# Antibody Substitutions at the Surface of a ThiS Family Protein

The target is a ThiS family protein from Clostridia. Proteins of this family are small sulfur carriers with a ubiquitin-like fold, best known from thiamine biosynthesis.

Target sequence: MRVTVTFLGPAASFAGRTAAVLEVAAPATVKEILEVAANECGFRVDPAAWAVLLDGRGVPPEDWDACTVDQDCQLTVLPMLAGG

The binder is an antibody Fv, a heavy-chain and a light-chain variable domain, with each chain numbered sequentially from its first residue.

Starting sequence: VH: QVQLVQSGAEVKKPGSSVKVSCKASGGTISKYVISWVRQAPGQGLEWMGWIILLFGLTNYAQKFQGRVIITADESSNTAYMELNSLKSEDTAVYYCAKHQQEADRRFPFSITGGLDIWGQGTMVTVSS VL: DIVLTQTPLSLPVSLGDQASISCRSSQSLVLSDGTNALHWYLQKPGQSPKLLIYKASNRASGVPDRFSGSGSGTDFTLKISRVEAEDLGVYFCSQNFPSSPITFGAGTKLELK

Predicted complex (target, then binder):
């Protein structure tokens, strides 16, 4: 499956790009998709550093290992910044 | 019921700045995604950016990058939009609007939901 | 940026008419759950926009059932089965597909003949 990953704010600096298109074997968990992104880009999978939206909807870090995707999707990676 | 109440109309000179407030009632602004949208007289709608207060994260339309600053203050339950280096073409009504929330209360944010609650709008006139 | 093209730009009607407004997207708005990141708003004269239809086909709270939305991918339609005076104003489609800036159609003015 094709996953389009968008990196916002500081996430783009760590990834060295604002977006990536990944080919990921379906089905895959959000965590597995993030691991593919980490291998392709310069960021690390870290639930303390990043928030994740799947198709614009938030995925809590405790669900990354269980939330499964079997179709093309949009993943957004956000920094966890002070302010909330 | 959630309501968004904006600050009053403003008249500004070119080169100055404006800061529009958007106060939430009936809800907690840090739980929302808030977009700012403007409408020049007789024109359509133009998205400027959004904020997710909980993450301290903003996302700006490229046209406004470097001129717009979107902030929020949780203690006053208020979001703000500041537009710098004003020009006559910035004359518009400025709206704040809340994105719909997701049912999962652990992570209720959605950037793909509709704008379900709008402020009343703030007219900003830029003239010399 | 994703361009939304609305047709017609002006739609003169008589009260009680059916009305149909088209919105075409320059790229697909389909999300992985099969929903579409496309929404419809009504702006009455002197008022803020109001959400009518979200994710292509869902009526927002308090919206009468004479409003319906349909379509998927790139082609979307808003229908009003029987126009009432309170329905007059400007209709906008909008998209917020992830990884793209939010954009609006130019609007369709629903007005009396």
């Amino acid at each position: 499956m094709r996953v389009t990953v968008t990196f916002l704010g500081p996430a783009a600096s760590f990834a060295g790009r604002t977006a990536a298109v990944l080919e990921v074997a379906a089905p895959a968990t959000v965590k597995e998709i993030l691991e593919v992104a980490a291998n392709e880009c310069g960021f690390r999978v870290d639930p303390a550093a990043w928030a994740v939206l799947l198709d614009g909807r938030g995925v809590p870090p405790e669900d990354w290992d269980a939330c499964t995707v079997d179709q093309d999707c949009q993943l957004t990676v956000l920094p966890m910044l002070a302010g909330g | 019921q959630v309501q968004l109440v904006q600050s009053g109309a403003e008249v500004k000179k070119p080169g100055s700045s404006v800061k529009v407030s958007c106060k939430a009632s009936g809800g907690t602004i840090s739980k929302y995604v808030i977009s700012w949208v403007r409408q020049a007289p007789g024109q359509g709608l133009e998205w400027m950016g959004w904020i997710i207060l909980l993450f301290g994260l903003t996302n700006y339309a490229q046209k406004f990058q470097g001129r717009v600053i979107i902030t929020a203050d949780e203690s006053s339950n208020t979001a703000y939009m500041e537009l710098n280096s004003l020009k006559s073409e910035d004359t518009a009504v400025y709206y704040c609007a809340k994105h719909q929330q997701e049912a999962d209360r652990r992570f209720p944010f959605s950037i793909t939901g509709g704008l379900d609650i709008w402020g009343q709008g703030t007219m900003v006139t830029v003239s010399s | 940026d994703i361009v939304l093209t609305q047709t017609p730009l002006s739609l003169p009607v008589s009260l009680g008419d059916q009305a149909s407004i088209s919105c075409r997207s320059s790229q697909s708005l389909v999300l992985s759950d099969g929903t579409n990141a496309l929404h419809w708003y009504l702006q009455k004269p002197g008022q803020s926009p109001k959400l009518l239809i979200y994710k292509a086909s869902n009526r927002a709270s308090g919206v009468p059932d004479r409003f319906s939305g349909s379509g998927s991918g790139t082609d979307f339609t808003l229908k009003i089965s029987r126009v009432e005076a309170e329905d007059l104003g400007v209709y906008f489609c909008s998209q917020n597909f992830p990884s793209s800036p939010i954009t609006f159609g130019a609007g369709t003015k629903l007005e009396l003949k």

The site combines a loop, Asp55 to Pro60, with neighboring strands and the C-terminal tail. In the starting model, heavy-chain CDR-H3 lay along the loop, with Phe107 against target Ala51, Leu53 and Gly58 to Pro60. CDR-H2 covered greasy strand residues such as target Leu8 and Leu78, and the light chain sat near target Asp55 and Gln74. Both the structures and the outcomes below were computed; nothing was measured in the laboratory. Each trial was compared with the parent sequence, the best design up to that point. Where a variant's bound structure could not be modelled reliably, only the parent's contacts are discussed.

Trial 1. Three substitutions were made together: arginine in place of heavy-chain Leu53 (CDR-H2), valine in place of heavy-chain Ile111 (CDR-H3) and lysine in place of light-chain Pro98 (CDR-L3). The variant scored below the parent sequence, which was retained. In the parent, Leu53 had no lasting contact with the target, Ile111 paired backbone to backbone with target Gly56, and Pro98 rested on target Asp55 and Gln74. The variant's own pose was unreliable, so the loss cannot be assigned to any one change.

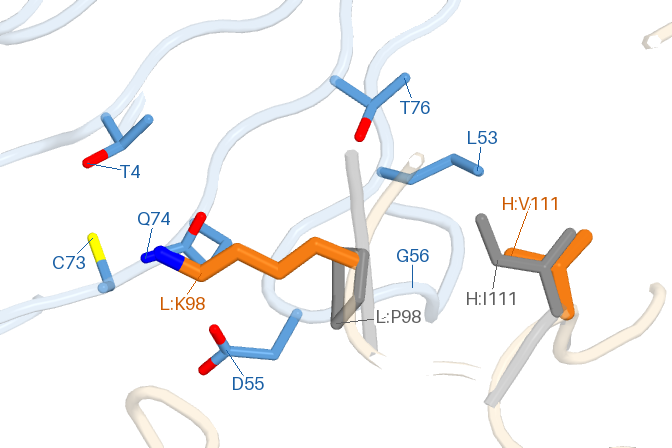
Lysine in place of light-chain Pro98 and valine in place of heavy-chain Ile111, near target Asp55, Gly56 and Gln74, with the old side chains gray, the new ones orange and the target residues blue. Only one of the repeated predictions is pictured each time, with dashes for its possible hydrogen bonds; the discussion ignores those that don't recur across predictions.

Trial 2. Leucine in place of heavy-chain Arg106 (CDR-H3) was combined with threonine in place of light-chain Pro98. The pair was predicted to weaken binding, and the parent sequence stood. Arg106 had formed a salt bridge with target Asp63 and lain against target Pro60. Leucine carries no charge, so loss of that salt bridge probably contributed, although the change at Pro98 may have mattered too.

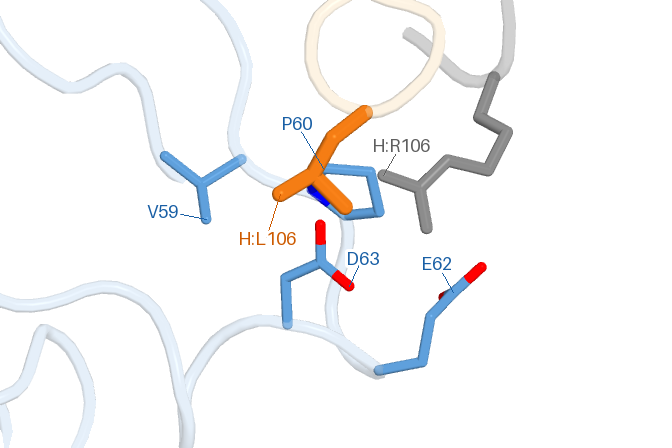
Leucine in place of heavy-chain Arg106, near target Pro60 and Asp63.

Trial 3. Lysine replaced heavy-chain Leu57 (CDR-H2), and asparagine replaced light-chain Ser32 (CDR-L1). This variant came out behind in the prediction and was set aside. Leu57 had been buried against target Leu8, Leu78 and Pro79, while Ser32 had hydrogen-bonded to target Asp55, partly through its backbone. A charged lysine is a likely mismatch for the greasy patch around Leu57, but the two effects were not separated.

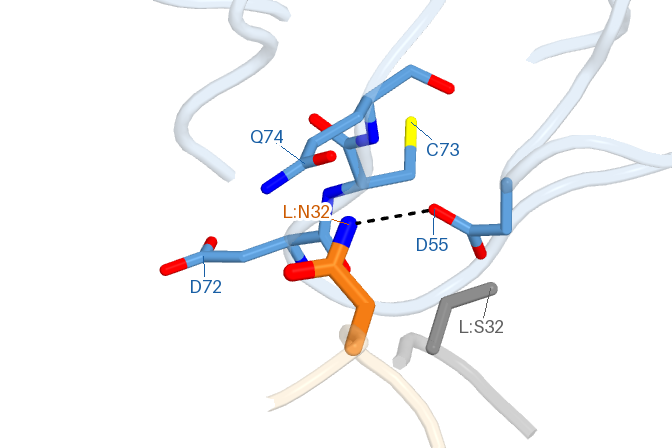
Asparagine in place of light-chain Ser32, near target Asp55, Asp72 and Gln74.

Trial 4. The substitutions were tyrosine in place of heavy-chain Leu54 (CDR-H2) and serine in place of heavy-chain Ile111. Together they scored far below the parent sequence, which was kept. Leu54 had touched target Gly84 in the tail, and Ile111 had met target Gly56 through both side chain and backbone. Serine is smaller and more polar than isoleucine, so reduced packing at position 111 is one plausible cause; the tyrosine is another suspect.

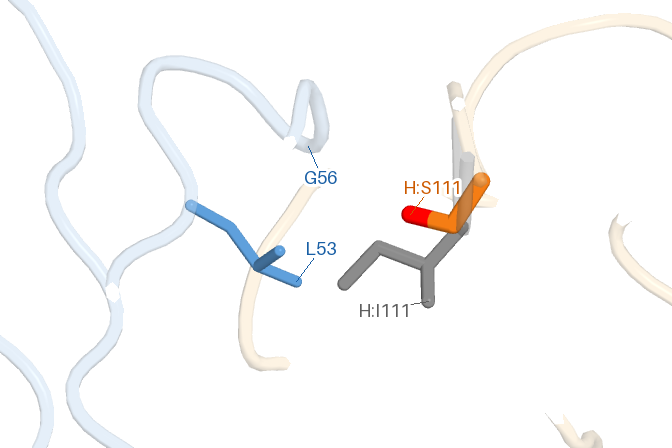
Serine in place of heavy-chain Ile111, near target Leu53 and Gly56.

Trial 5. Here leucine took the place of heavy-chain Ile111, alongside lysine in place of light-chain Pro98. Binding was predicted to weaken, and the parent sequence was unchanged. The positions at stake were again the contact with target Gly56 and the proline's packing on target Asp55 and Gln74. Lysine gives up the compact, uncharged surface of proline, which may have cost some of that packing, but the leucine could also be responsible.

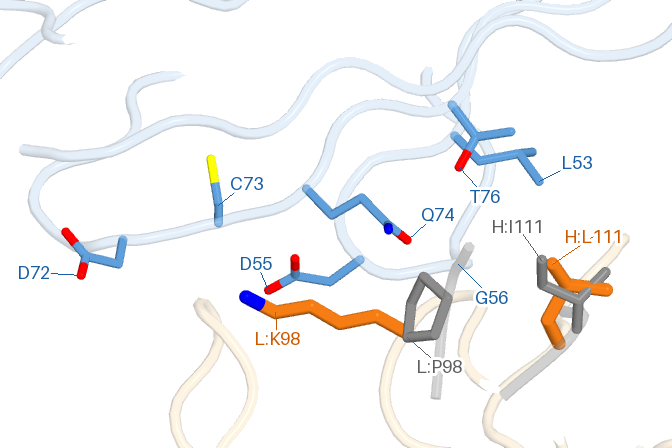
Lysine in place of light-chain Pro98 and leucine in place of heavy-chain Ile111, near target Asp55, Gly56 and Gln74.

Trial 6. A single substitution, glycine in place of heavy-chain Ser110 (CDR-H3), was tested. It scored below the parent sequence and was not adopted. Ser110 had made only slight contact with target Gly56 and Arg57, so lost contacts explain little. Glycine is more flexible than serine, and a less settled loop is a possible reason.

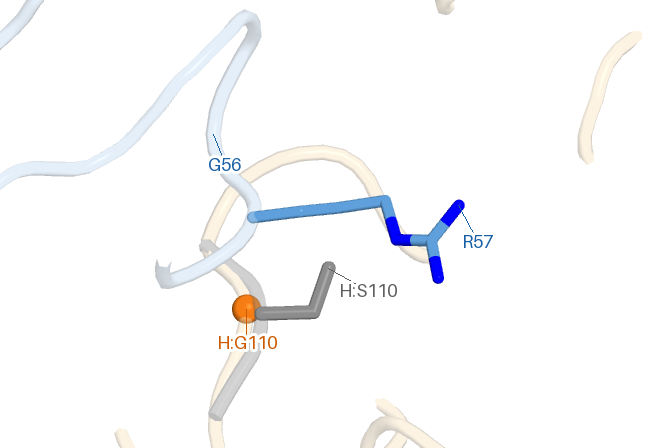
Glycine in place of heavy-chain Ser110, near target Gly56 and Arg57.

Trial 7. Proline replaced heavy-chain Thr112 (CDR-H3), and tyrosine replaced light-chain Leu31 (CDR-L1). The variant came out far behind in the prediction, leaving the parent sequence in place. The side chain of Thr112 had hydrogen-bonded to the backbone of target Asp55, and Leu31 had packed on the same residue. Proline's side chain cannot make such a hydrogen bond, which probably hurt, though tyrosine's share is unknown.

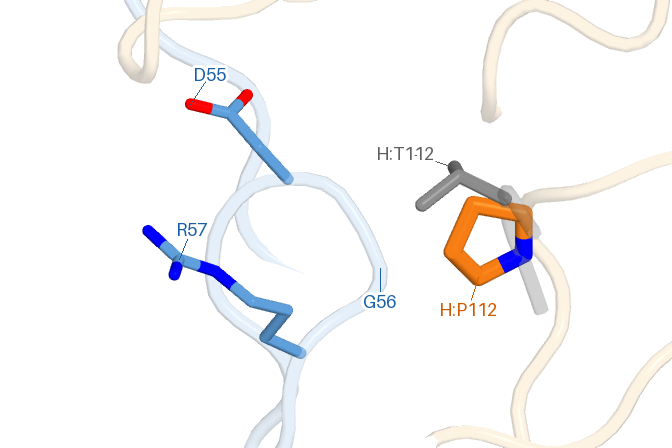
Proline in place of heavy-chain Thr112, near target Asp55, Gly56 and Arg57.

Trial 8. Two CDR-H3 substitutions were paired: leucine in place of heavy-chain Pro108 and asparagine in place of heavy-chain Thr112. The variant scored far above the parent sequence and became the new parent. Pro108 had made no lasting contact, whereas Leu108 paired backbone to backbone with target Gly58 and packed on target Pro60. Asn112 kept the side-chain hydrogen bond to the backbone of target Asp55. The pose also shifted: Arg106 lost its salt bridge with target Asp63 and ended near target Arg57, a like charge, while Phe107 gained packing on target Leu54 and Arg57. The new contacts at position 108 probably helped, but the pair was not tested separately.

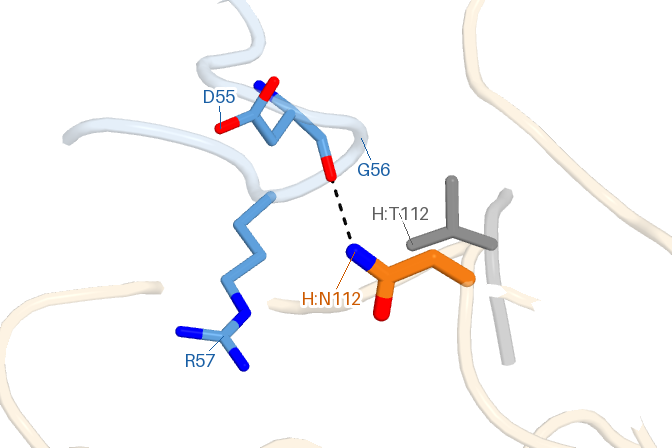
Asparagine in place of heavy-chain Thr112, near target Asp55, Gly56 and Arg57.

Trial 9. Alanine in place of heavy-chain Phe107 was tried alone. Predicted binding weakened greatly, and the parent sequence from Trial 8 was retained. Phe107 had packed on target Leu54, Arg57, Gly58 and Val59. Alanine has no aromatic ring and is far smaller, so the loss of this broad packing is the likely reason.

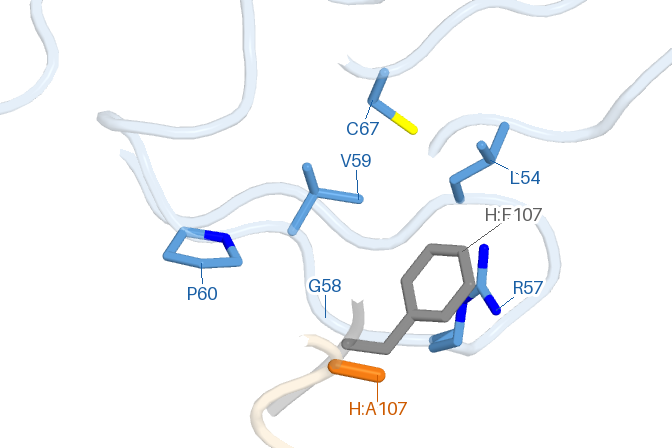
Alanine in place of heavy-chain Phe107, near target Leu54, Arg57, Gly58 and Val59.

Trial 10. Valine in place of heavy-chain Arg106 was also a lone substitution. It came out behind in the prediction, so the parent sequence did not change. This was not the obvious result, since the arginine had sat near the like-charged target Arg57. Val106 made only marginal contact, and packing by heavy-chain Glu102 on target Arg57 and by light-chain Ser32 on target Cys73 disappeared. Those indirect losses may account for the result; the direct contacts do not.

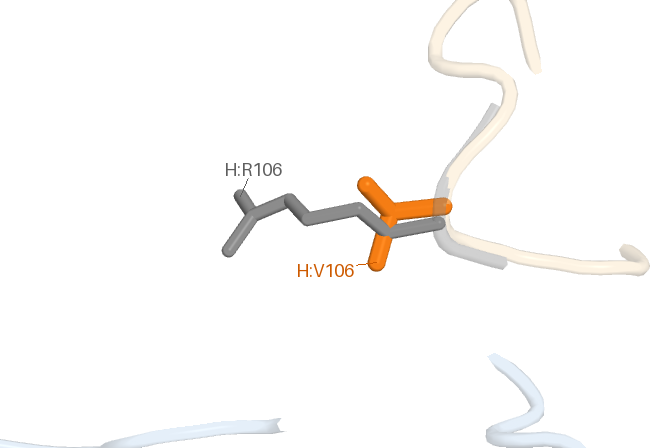
Valine in place of heavy-chain Arg106, with no target residue close enough to be drawn.

Trial 11. Valine in place of heavy-chain Ile111 was now tested by itself. It scored above the parent sequence and was carried forward. Both residues packed on target Leu53 and Gly56 and paired with Gly56 through the backbone, so the listed contacts do not explain the gain. Valine is slightly smaller, and a somewhat easier fit is possible.

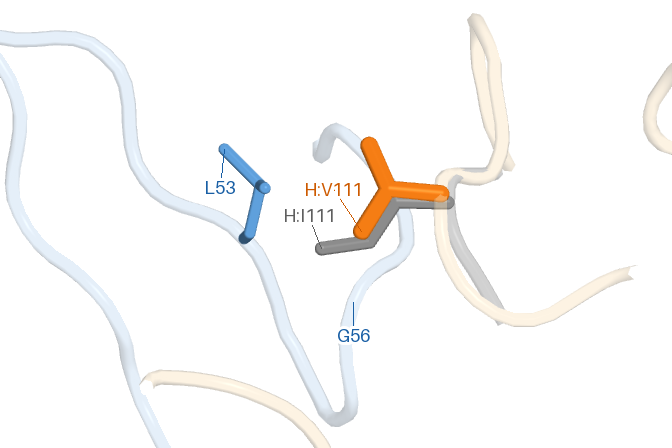
Valine in place of heavy-chain Ile111, near target Leu53 and Gly56.

Trial 12. Lysine in place of light-chain Pro98 was the only substitution. The prediction put it far below the parent sequence, which was kept. Lys98 did gain a salt bridge with target Asp55. However, packing on target Gly56 was lost, as were the hydrogen bond from heavy-chain Asn112 to the backbone of Asp55 and the packing of light-chain Phe97 on target Gln74. One new charge pair apparently did not repay these losses.

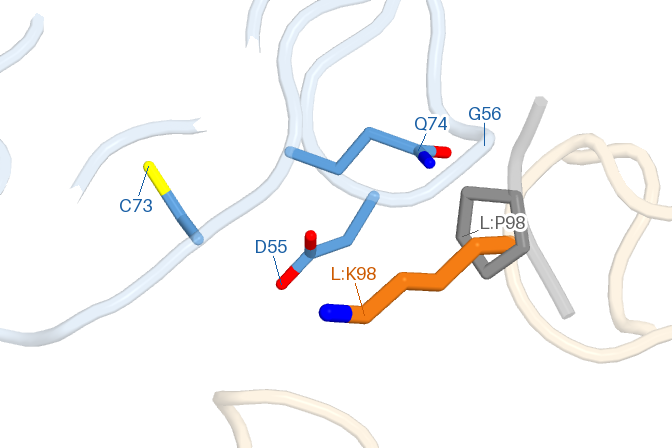
Lysine in place of light-chain Pro98, near target Asp55, Gly56 and Gln74.

Trial 13. Arginine replaced light-chain Ser32, and threonine replaced light-chain Pro98. The pair was predicted to weaken binding greatly and was rejected. Arg32 formed a salt bridge with target Asp55 and packed more widely, but the serine's hydrogen bonds to Asp55 were gone. Thr98 gained a hydrogen bond to target Gln74. Meanwhile, heavy-chain Glu102, Phe107 and Val111 each lost a packing contact, so disturbance of CDR-H3 may have outweighed the local gains.

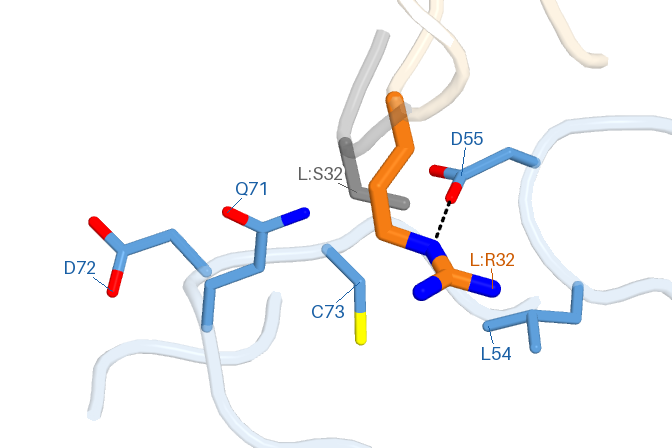
Arginine in place of light-chain Ser32, near target Leu54, Asp55 and Gln71.

Trial 14. Three substitutions were combined: methionine in place of heavy-chain Leu57, lysine in place of heavy-chain Arg106 and isoleucine in place of light-chain Ser99 (CDR-L3). The variant scored far below the parent sequence, which remained in use. Met57 still packed on target Leu78 but exchanged Ala51 for Pro79, and Lys106 made little contact. Ile99 packed on target Thr76 but, having a nonpolar side chain, could not replace the hydrogen bond Ser99 had made there. That loss may have contributed, without accounting for the whole result.

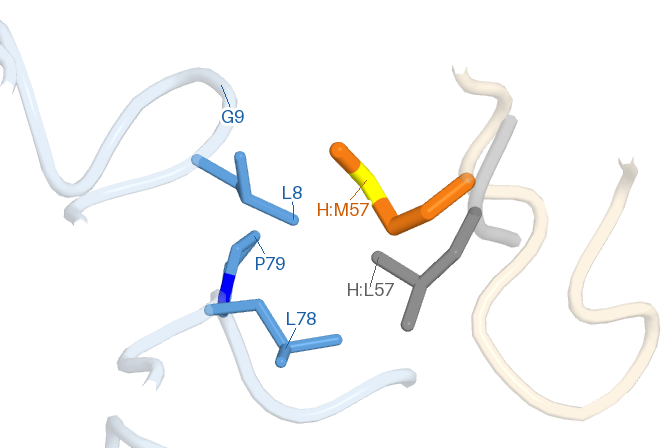
Methionine in place of heavy-chain Leu57, near target Leu8, Leu78 and Pro79.

Trial 15. The substitutions were arginine in place of heavy-chain Gly56 and isoleucine in place of heavy-chain Thr58, both in CDR-H2, with phenylalanine in place of light-chain Leu31. This variant came out ahead in the prediction and replaced the parent sequence. All three original residues had made only slight contact. Arg56 now paired backbone to backbone with target Leu81 and packed on Leu81 and Gly84, Ile58 packed on Leu81, and Phe31 packed on target Asp55 and Gln74. Light-chain Ser32 exchanged its hydrogen bonds to Asp55 for one to the backbone of target Asp72. Added packing, much of it on the tail, is the likely benefit, but the three contributions cannot be separated.

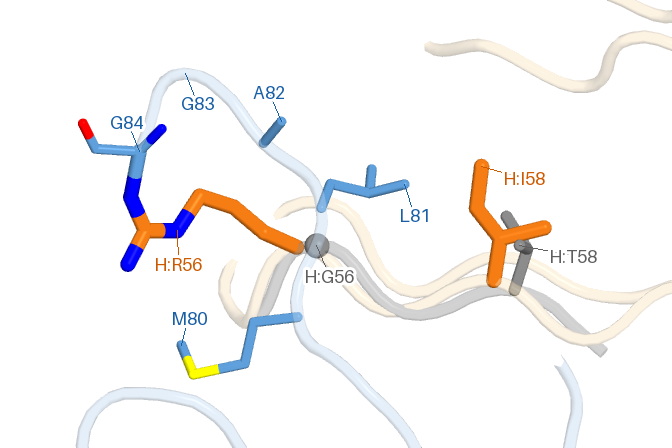
Arginine in place of heavy-chain Gly56 and isoleucine in place of heavy-chain Thr58, near target Met80, Leu81 and Gly84.

The variant from Trial 15 was the best design overall, and it was predicted to bind far more strongly than the starting one.

Final sequence: VH: QVQLVQSGAEVKKPGSSVKVSCKASGGTISKYVISWVRQAPGQGLEWMGWIILLFRLINYAQKFQGRVIITADESSNTAYMELNSLKSEDTAVYYCAKHQQEADRRFLFSVNGGLDIWGQGTMVTVSS VL: DIVLTQTPLSLPVSLGDQASISCRSSQSLVFSDGTNALHWYLQKPGQSPKLLIYKASNRASGVPDRFSGSGSGTDFTLKISRVEAEDLGVYFCSQNFPSSPITFGAGTKLELK

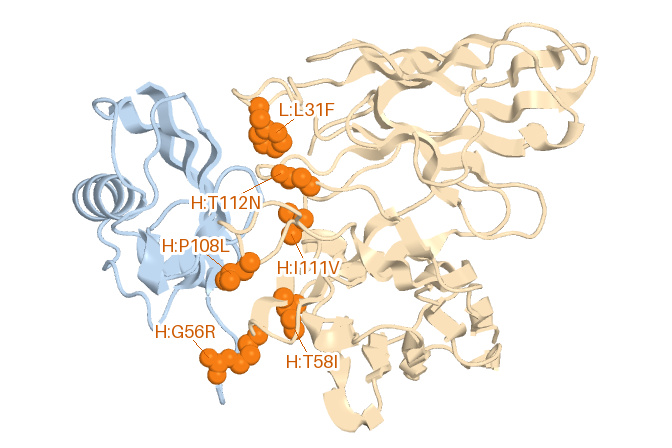
The whole final complex, with the target pale blue, the binder pale orange and the side chains that differ from the start shown as orange spheres.

What does this target want from a binder? The predictions favor a CDR-H3 that follows the Asp55 to Pro60 loop. Its clearest requirement is a large aromatic side chain at heavy-chain position 107, where alanine alone was very costly. Position 111 favored valine over isoleucine in the later parent; serine and leucine there appeared only in losing combinations. At position 112, a side chain able to hydrogen-bond to the backbone of target Asp55 looks suitable, as threonine and asparagine both did. Leucine at 108 came with a large gain, though not in isolation. Serine at 110 and arginine at 106 are best kept, even though the contacts do not fully show why.

In CDR-H2, leucine at position 57 suits the greasy strand surface, and both replacements were in losing combinations. Arginine at 56 and isoleucine at 58 extended contact to the C-terminal tail. On the light chain, proline at position 98 is favored: lysine alone was very costly, despite its salt bridge. Small serines at 32 and 99 are sensible to retain, and phenylalanine at 31 is promising, though each of these was tested only in combination. The main thing to avoid is buying one new charge contact at the expense of the packing and hydrogen bonds around the loop.